# A nanobody against a DUF4440 domain-containing protein

A glutamate sits on a strand of this DUF4440 domain-containing protein, carrying a negative charge between two nonpolar neighbours, a phenylalanine and a proline. We follow a nanobody as mutations are tried on it, each step starting from the running best. All structures and binding effects here are model predictions and should not be taken for experimental results.

The target sequence: MLKNKIAYSALLIATFFISFNAHSEEARIENAEERQVMSLINKMTSSLQRGDIEKVMSTYEEGAIVMFEPGMALADREVSAQIFQEMAALKPEVTYSGHEVFIAGNIAMHISPWSMKGKTPDGQEVKQSGLSVAILRRQKDGDWKMIIDNPYASRLEN

The starting nanobody: QVQLVESGGGLVRPGGSLRLSCAASGSSVSDYSMGWYRQAPGKQRELVARILNDDVPFYADSVKGRFTISRDNAKNAVYLQMNSLKPEDTAVYYCNAAPRGGLLVQYWGQGTQVTVSS

Folding the sequences together gives this model.
């Protein structure tokens, strides 16, 4: 008697999970793609914070456009890597205060307010903040890379 | 600390030229990424030109082909040659120094007025 009651309870749970799992699987797939985009952004940021410029550059497509200050967009990969190397010398600590990810086919948009603290080699504190908009493209292997990185998306606001 | 003093501003007619100078003291300009910014009345300060790593220049689209930034380490100075000036180039022009890798920490001059008017 006791064994049969436990079996019925397990069966009811399994039936509920089948229906709920179909809906949850669709939500998990959408969340998984968003997590992949977020993981790429976090890989870039954490690599910059460690000074691993090779890994920073690996998060960008070859011809990616990077804006290093309002109005200064560069597509030159070698110059961009040199600027990232100099930024890493600030020992930056970057914080994101939220994330939005929108995916349309093989293109993703990541939007996040960010802030950064660091120090120059001569000991001066640095602080900055902004609104980041990054555009990413899905690669043939299923990974994501940035094609446009604009941490100054609010530059045209008054 | 680096100290920056701009000069060479003035009144000029459309199509004219001016050369701005930025004299630095207290530190060598070779230790900095040097730039020129401008601010027109009622507008935010905007980048005009910057000398990037190893003297690679960058120009805002609005000035590309008309303006030339240069650095003279021996004179500890940075220059902005402005040609084919337009009324929309009217602004206070500021010299800027950012420590290597530190576009986020910037030292500013007092500014020099450029007025392009008929």
């Amino acid at each position: 008697m006791l064994k049969n009651k436990i079996a019925y309870s397990a069966l009811l749970i399994a039936t509920f999970f089948i229906s709920f799992n179909a809906h949850s699987e669709e939500a998990r797939i959408e969340n998984a793609e968003e997590r992949q985009v977020m993981s790429l952004i976090n890989k870039m940021t954490s690599s910059l914070q460690r000074g691993d410029i090779e890994k920073v550059m690996s998060t960008y497509e070859e011809g990616a456009i990077v804006m290093f200050e309002p109005g200064m967009a560069l597509a030159d990969r070698e110059v961009s890597a040199q600027i990232f190397q100099e930024m890493a010398a600030l020992k930056p600590e970057v914080t994101y205060s939220g994330h939005e990810v929108f995916i349309a086919g093989n293109i993703a948009m990541h939007i996040s307010p960010w802030s950064m603290k660091g120090k120059t080699p001569d000991g001066q504190e640095v602080k900055q903040s902004g609104l980041s908009v990054a555009i990413l493209r899905r690669q043939k292997d299923g990974d994501w890379k940035m094609i446009i990185d604009n941490p100054y998306a609010s530059r045209l606001e008054n | 600390q680096v100290q920056l003093v701009e000069s060479g501003g003035g009144l000029v007619r459309p199509g004219g030229s001016l050369r701005l100078s930025c004299a630095a003291s207290g530190s060598s300009v070779s230790d900095y990424s040097m730039g020129w910014y401008r601010q027109a009345p009622g507008k935010q300060r905007e980048l005009v030109a910057r000398i990037l790593n190893d003297d690679v220049p960058f120009y805002a689209d609005s000035v590309k082909g008309r303006f030339t930034i240069s650095r003279d380490n021996a004179k500890n100075a940075v220059y902005l040659q402005m040609n084919s000036l337009k009324p929309e180039d009217t602004a206070v022009y500021y010299c800027n120094a950012a420590p290597r890798g530190g576009l986020l920490v910037q030292y500013w001059g007092q500014g020099t007025q450029v007025t392009v008017s008929s």

Numbering runs sequentially along each chain, with no antibody scheme applied. Every mutation is in the nanobody.

## The CDR3 loop

What happens if CDR3 takes p.Arg100His and p.Val105Asn? The pair ranks lower than the start. One mutation removes a dependable positive charge and the other makes a hydrophobic side chain polar. Neither design can be placed confidently on the target, so contacts cannot explain the difference.

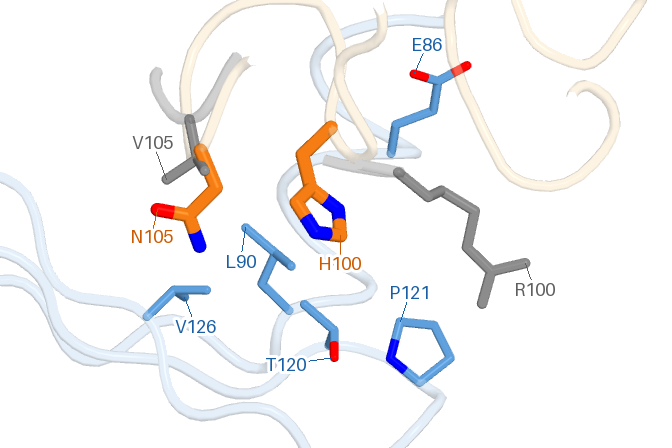
p.Arg100His and p.Val105Asn near target Glu86, Leu90 and Val126, with the old binder laid onto the new pose, old side chains in gray, new ones in orange and target residues in blue. In every panel, a dashed line is a polar contact in that particular model; a bond that most other predictions lack is treated as absent in the text.

How about p.Gly102Arg with p.Leu104Ala, in the same loop? The calculation disfavors these too. The loop gains a long charged side chain and loses most of a greasy one, but its position remains uncertain and there are no reliable contacts to interpret.

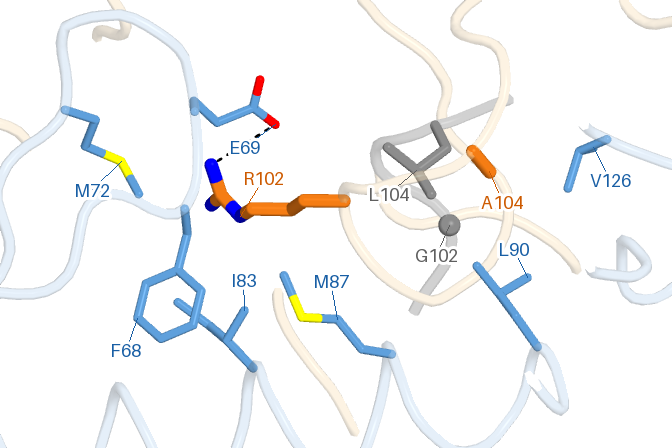
p.Gly102Arg and p.Leu104Ala with target Phe68, Glu69, Met87 and Leu90.

What do p.Gly102Phe, p.Leu103Phe and p.Gln106Arg do together? They rank far higher, and this design becomes the running best. A defined binding pose now appears. Phe102 lies against the target's Leu90, Met116, Val126 and Gln128, while Phe103 settles among its Phe68, Glu69, Met72 and Ile83. Arg106 finds no lasting partner.

The rings plausibly anchor the loop by covering two largely hydrophobic patches and shielding them from water. Since all three mutations arrive at once, we cannot divide the credit.

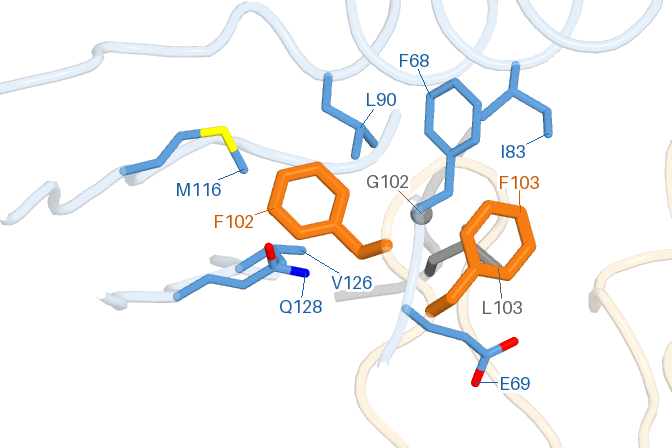
p.Gly102Phe and p.Leu103Phe with target Phe68, Glu69, Ile83, Leu90, Met116 and Val126.

## CDR2 and the CDR3 rings

Turning to CDR2, what should we expect of p.Leu52Asp and p.Asp54Glu? They are expected to hurt badly. In the running best, Leu52 rests on target Met72 and Asp54 only grazes target Gln82. With the mutations, the model can no longer place the nanobody with confidence. A likely cause is the carboxylate at 52, which would have to give up water to sit beside a methionine, though it is not tested alone.

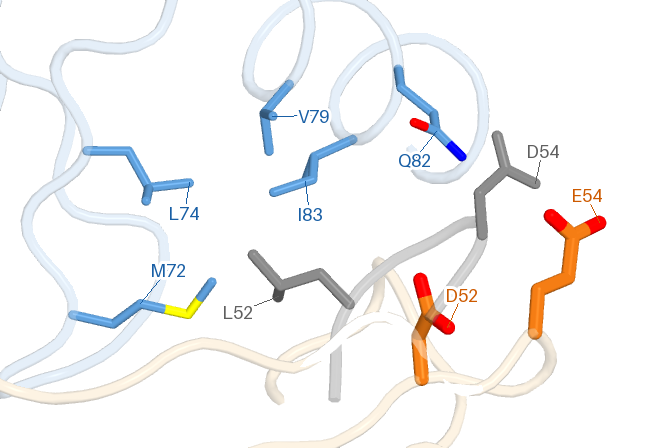
p.Leu52Asp and p.Asp54Glu with target Met72, Val79, Gln82 and Ile83.

Back in CDR3, how do p.Phe103Ser and p.Tyr107Ile fare? This version ranks lower. Ser103 hydrogen-bonds to the backbone of target Phe68 and still touches Glu69, but it cannot reach Met72 or Ile83 as the ring does. Ile107 lacks the hydroxyl of tyrosine, and the hydrogen bond to target Gln124 disappears. The nanobody's Arg50 also stops packing against Glu69. The new hydrogen bond apparently does not repay these losses.

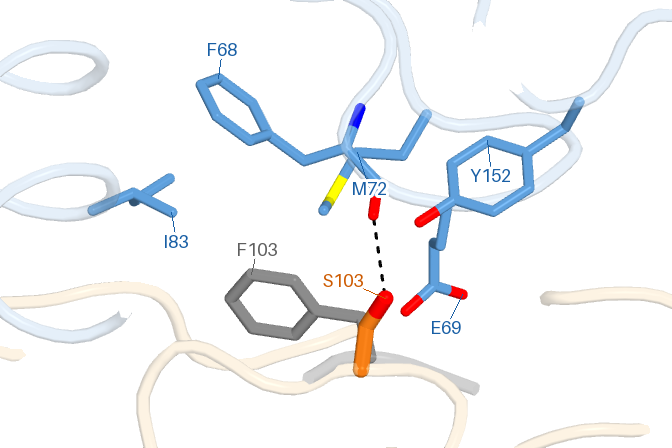
p.Phe103Ser with target Phe68, Glu69, Met72 and Ile83.

Suppose we combine p.Asn53Ser and p.Asp54Glu in CDR2 with p.Phe102Val? The ranking is essentially unchanged, so the running best stays. Ser53 preserves the hydrogen bond that asparagine makes to target Glu86, and the longer Glu54 lies more fully against Gln82. Val102 keeps hold of target Leu90 and Val126 but falls short of Met116 and Gln128.

Elsewhere, the nanobody's Leu52, Val56 and Phe103 pick up target Ile83, Val79 and Met87 respectively, while its Arg50 loses packing on Glu69 and Met72. Gains and losses may simply cancel. In this company, at least, position 102 can do without a ring.

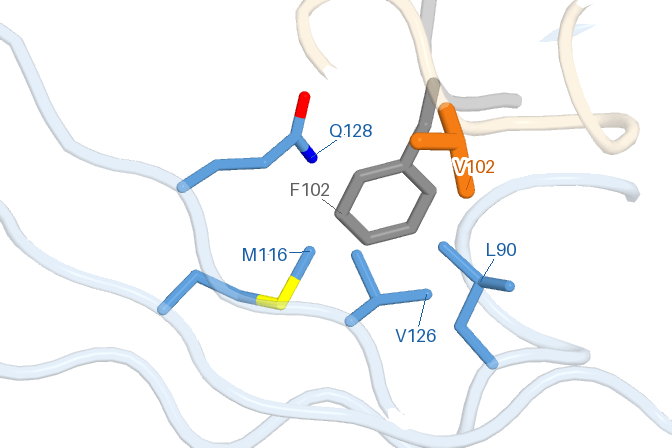
p.Phe102Val with target Leu90, Met116, Val126 and Gln128.

And if the mutations are p.Val56Ile in CDR2 and p.Phe102Trp? The calculation favors them, and they carry forward into a new running best. Trp102 retains the contacts with target Leu90, Met116 and Gln128 and extends to Met87, Pro92 and Trp114. It also hydrogen-bonds to the backbone of Met87, using a ring NH that phenylalanine lacks. Position 56 just exchanges a glancing contact with target Val79 for one with Gln82.

Around them, Leu52 reaches target Ile83 and the Leu104 backbone bonds to target Gln128, although Arg50 leaves Met72 and Tyr107 lets go of Gln124. The contacts suggest that tryptophan supplies most of the gain, but no variant separates the two mutations.

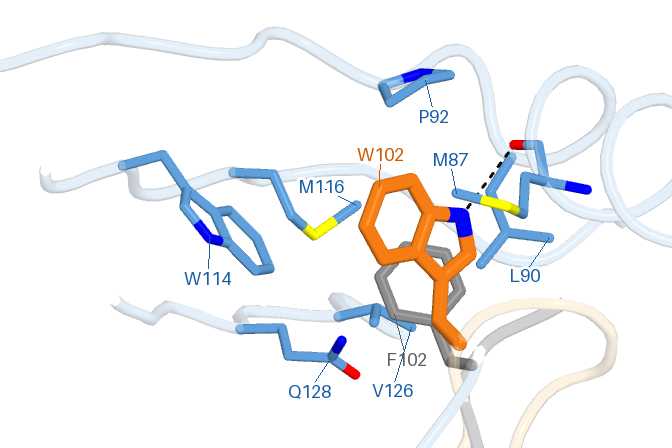
p.Phe102Trp with target Met87, Leu90, Pro92, Trp114, Met116 and Gln128.

## Around the target's glutamates

What follows from p.Arg50Leu in CDR2 alongside p.Phe103Tyr and p.Val105Tyr in CDR3? The design ranks far lower. Arg50 forms a salt bridge with target Glu69, whereas Leu50 offers only packing on Met72. Tyr103 keeps target Glu69 and Ile83 but loses Phe68 and Met72, perhaps because the hydroxyl changes how the ring sits. The nanobody's Leu52 and Phe58 also part from target Met72 and Gly71.

There are gains. Unlike the unengaged valine, Tyr105 lies on target Thr120 and Val126 and bonds to Gln124. The nanobody's Arg106 pairs with Glu69, and its Ser33 bonds to Glu86. New contacts, then, need not make up for disturbed ones.

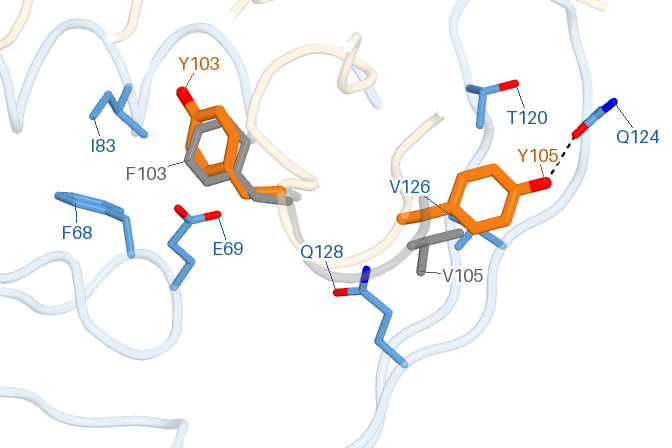
p.Phe103Tyr and p.Val105Tyr with target Phe68, Glu69, Ile83, Thr120, Gln124 and Val126.

What if the neighbouring rings change together, through p.Trp102Tyr and p.Phe103His? The calculation strongly disfavors the pair. Trp102 and Phe103 cover the patches around target Leu90 and Phe68, and their replacements yield no trustworthy pose. Tyrosine is smaller than tryptophan and holds its hydrogen-bond donor elsewhere, while histidine is smaller and more polar than phenylalanine. Either could be responsible, but being aromatic is evidently not enough.

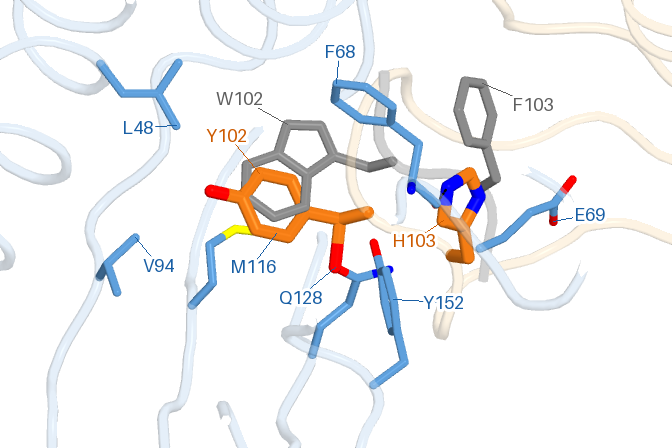
p.Trp102Tyr and p.Phe103His with target Phe68, Glu69, Met116, Gln128 and Tyr152.

Where do p.Arg100Phe and p.Val105Glu, both in CDR3, leave us? Far below the running best in rank. Arg100 makes a salt bridge with target Glu86. Phe100 still touches that glutamate and reaches Pro121, but cannot balance the charge. Glu105 comes to rest on target Val126, a nonpolar partner for a carboxylate. Tyr107 recovers its bond to target Gln124, while the Leu104 backbone loses its bond to Gln128. Trading a positive charge for a negative one probably suits this glutamate-bearing site poorly.

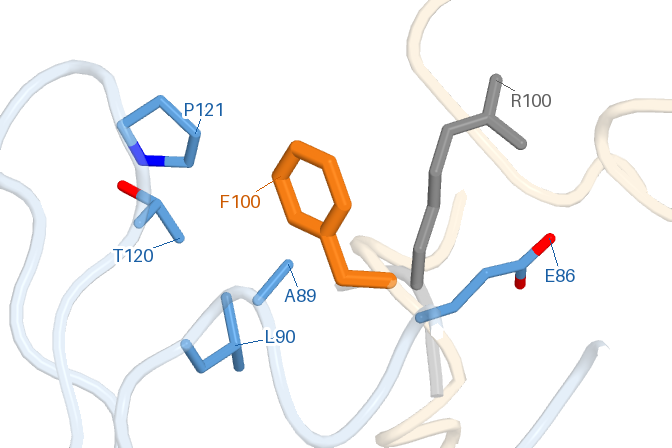
p.Arg100Phe with target Glu86, Leu90, Thr120 and Pro121.

How does p.Phe58Met in CDR2 do when paired with p.Phe103Arg? The combination is expected to hurt a great deal. Phe58 lies across target Gly71, Met72 and Leu74, and Phe103 meets Met72 as well. With both rings replaced, the pose becomes uncertain. An arginine near target Glu69 may look attractive, but position 103 also faces Phe68 and Ile83, where a charge would presumably be costly to bury. Swapping the flat ring at 58 for a flexible chain may add to the cost.

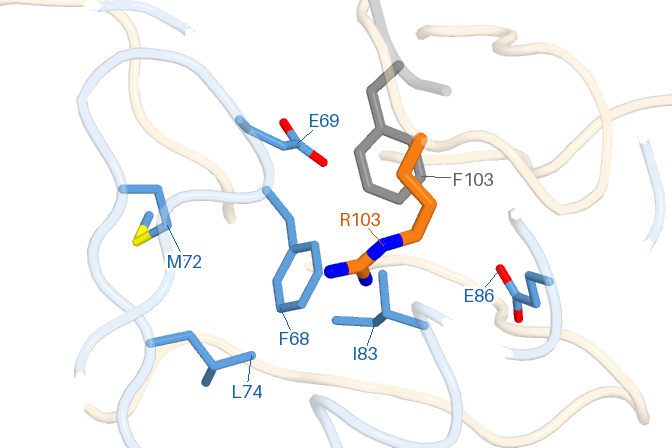
p.Phe103Arg with target Phe68, Glu69, Met72, Ile83 and Glu86.

## The flanks of CDR3 and the CDR2 face

What comes of p.Pro99Ile and p.Leu104Met in CDR3? They are expected to help, and both join the running best. Pro99 packs against target Val126, whereas Ile99 only brushes Leu90, Thr120 and Val126. Met104 has the same partners as leucine, target Pro70, Gln128 and Tyr152, and keeps the backbone hydrogen bond to Gln128.

These contacts do little to explain the gain. The loop may settle differently without the proline, since Trp102 leaves target Trp114 for Lys117 and Gly118. Arg50 also returns to target Met72.

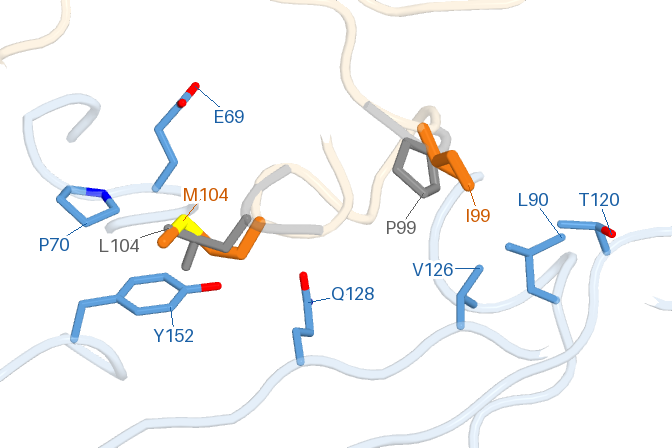
p.Pro99Ile and p.Leu104Met with target Pro70, Leu90, Thr120, Val126, Gln128 and Tyr152.

What is the effect of p.Leu52Asp and p.Asn53Ser in CDR2, plus p.Arg100Gln? The calculation disfavors them heavily. The nanobody adopts a different pose. Asp52 gives up leucine's contacts with target Met72 and Ile83 and barely reaches Glu86, while Ser53 loses the hydrogen bond to that glutamate. Gln100 touches Ile83 and hydrogen-bonds to Glu86, but forms no salt bridge.

Serine at 53 is tolerated in an earlier combination, so suspicion falls mainly on the aspartate and the missing arginine.

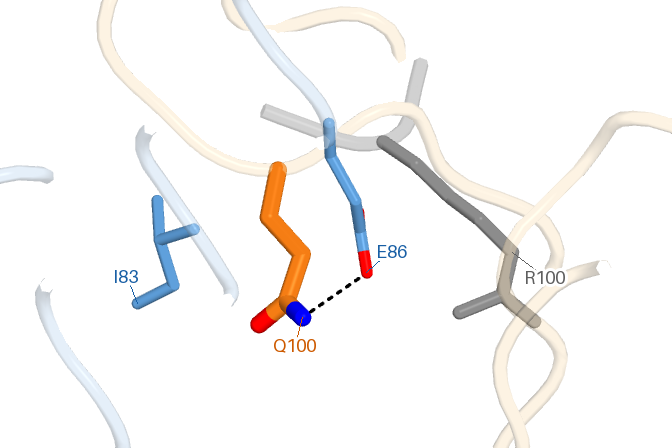
p.Arg100Gln with target Ile83 and Glu86.

Now consider p.Leu52Gly and p.Phe58His in CDR2: better or worse? They rank much lower. Leu52 and Phe58 together cover target Gly71, Met72, Leu74 and Ile83. Neither replacement keeps a steady contact, and the pose changes. Because glycine adds no charge, this step suggests that losing hydrophobic surface from CDR2 is damaging in itself.

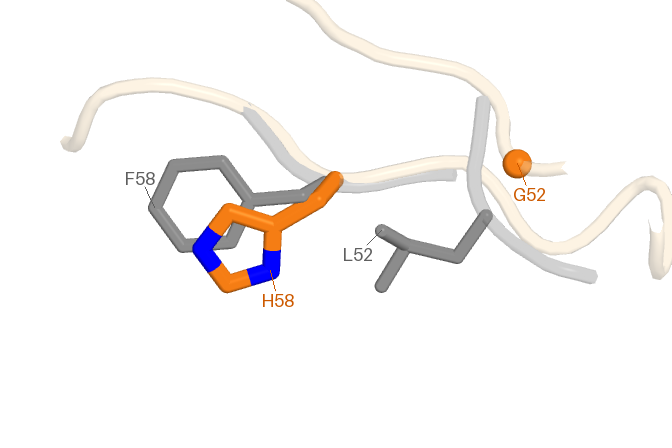
p.Leu52Gly and p.Phe58His, with the old binder laid onto the new pose and no target residue near enough to draw.

What about p.Arg50Trp in CDR2 with p.Val105Ile? These are expected to hurt considerably. Trp50 keeps the contact with target Met72 but forfeits the salt bridge to Glu69. Ile105 touches target Val126, just as valine does in the running best.

The pose shifts, and the nanobody's Ser33 and Asn53 backbone gain bonds to target Glu86. However, Leu52 slips off target Met72, and the framework's Gln44 and Leu47 lose their holds on target Arg155 and Glu69. As with leucine at 50, hydrophobic packing seems a poor substitute for the charge pair.

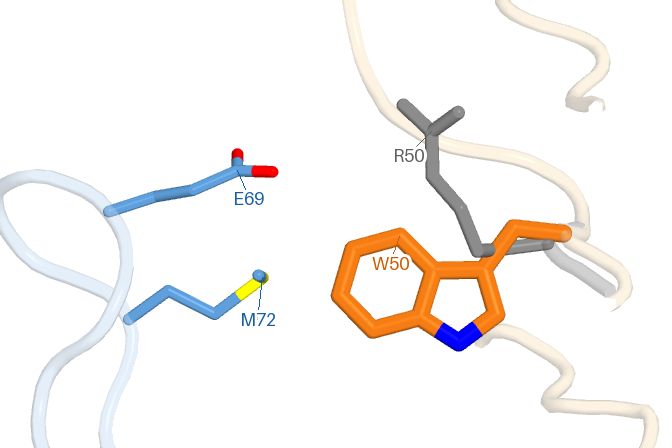
p.Arg50Trp with target Glu69 and Met72, the old binder laid onto the new pose.

## The whole interface

The best design overall is the one formed when p.Pro99Ile and p.Leu104Met join the retained p.Val56Ile, p.Gly102Trp, p.Leu103Phe and p.Gln106Arg. It ranks far higher than the start, and its predicted interface is confident.

Its sequence: QVQLVESGGGLVRPGGSLRLSCAASGSSVSDYSMGWYRQAPGKQRELVARILNDDIPFYADSVKGRFTISRDNAKNAVYLQMNSLKPEDTAVYYCNAAIRGWFMVRYWGQGTQVTVSS

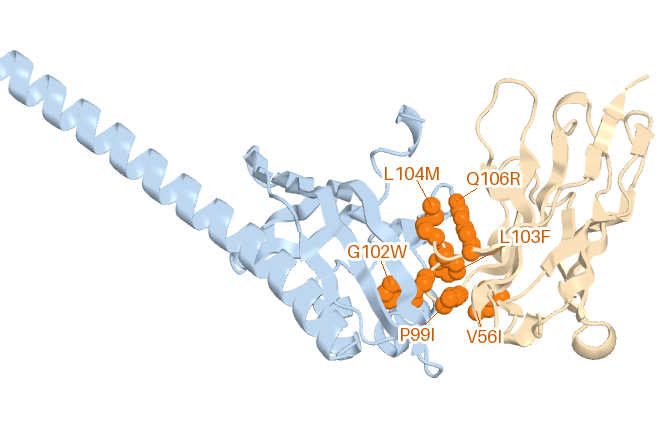
The final complex, with the target in pale blue, the nanobody in pale orange and side chains that differ from the start as orange spheres.

So what does this target want from a binder? The predictions favor hydrophobic anchors in CDR3: tryptophan at 102, covering target Met87, Leu90 and Met116 while bonding to the backbone, and phenylalanine at 103, against target Phe68, Met72 and Ile83. Met104 adds packing on target Pro70 and Tyr152. In CDR2, they favor keeping Leu52 and Phe58 around target Met72.

They also favor positive or hydrogen-bonding partners for the target's glutamates. Glu69 forms salt bridges with the nanobody's Arg50 and Arg106 and a hydrogen bond with framework Tyr37. Glu86 pairs with Arg100 and bonds to Asn53. At the margins, Tyr107 and Gln44 bond to target Gln124 and the Arg155 backbone.

The changes to avoid, by these predictions, are polar or charged side chains at 103, aspartate or glycine at 52, and replacement of Phe58, Arg50 or Arg100. Each is tested only alongside other mutations, so the pattern is firmer than any single verdict: nonpolar side chains on the hydrophobic patches, and arginines beside the glutamates.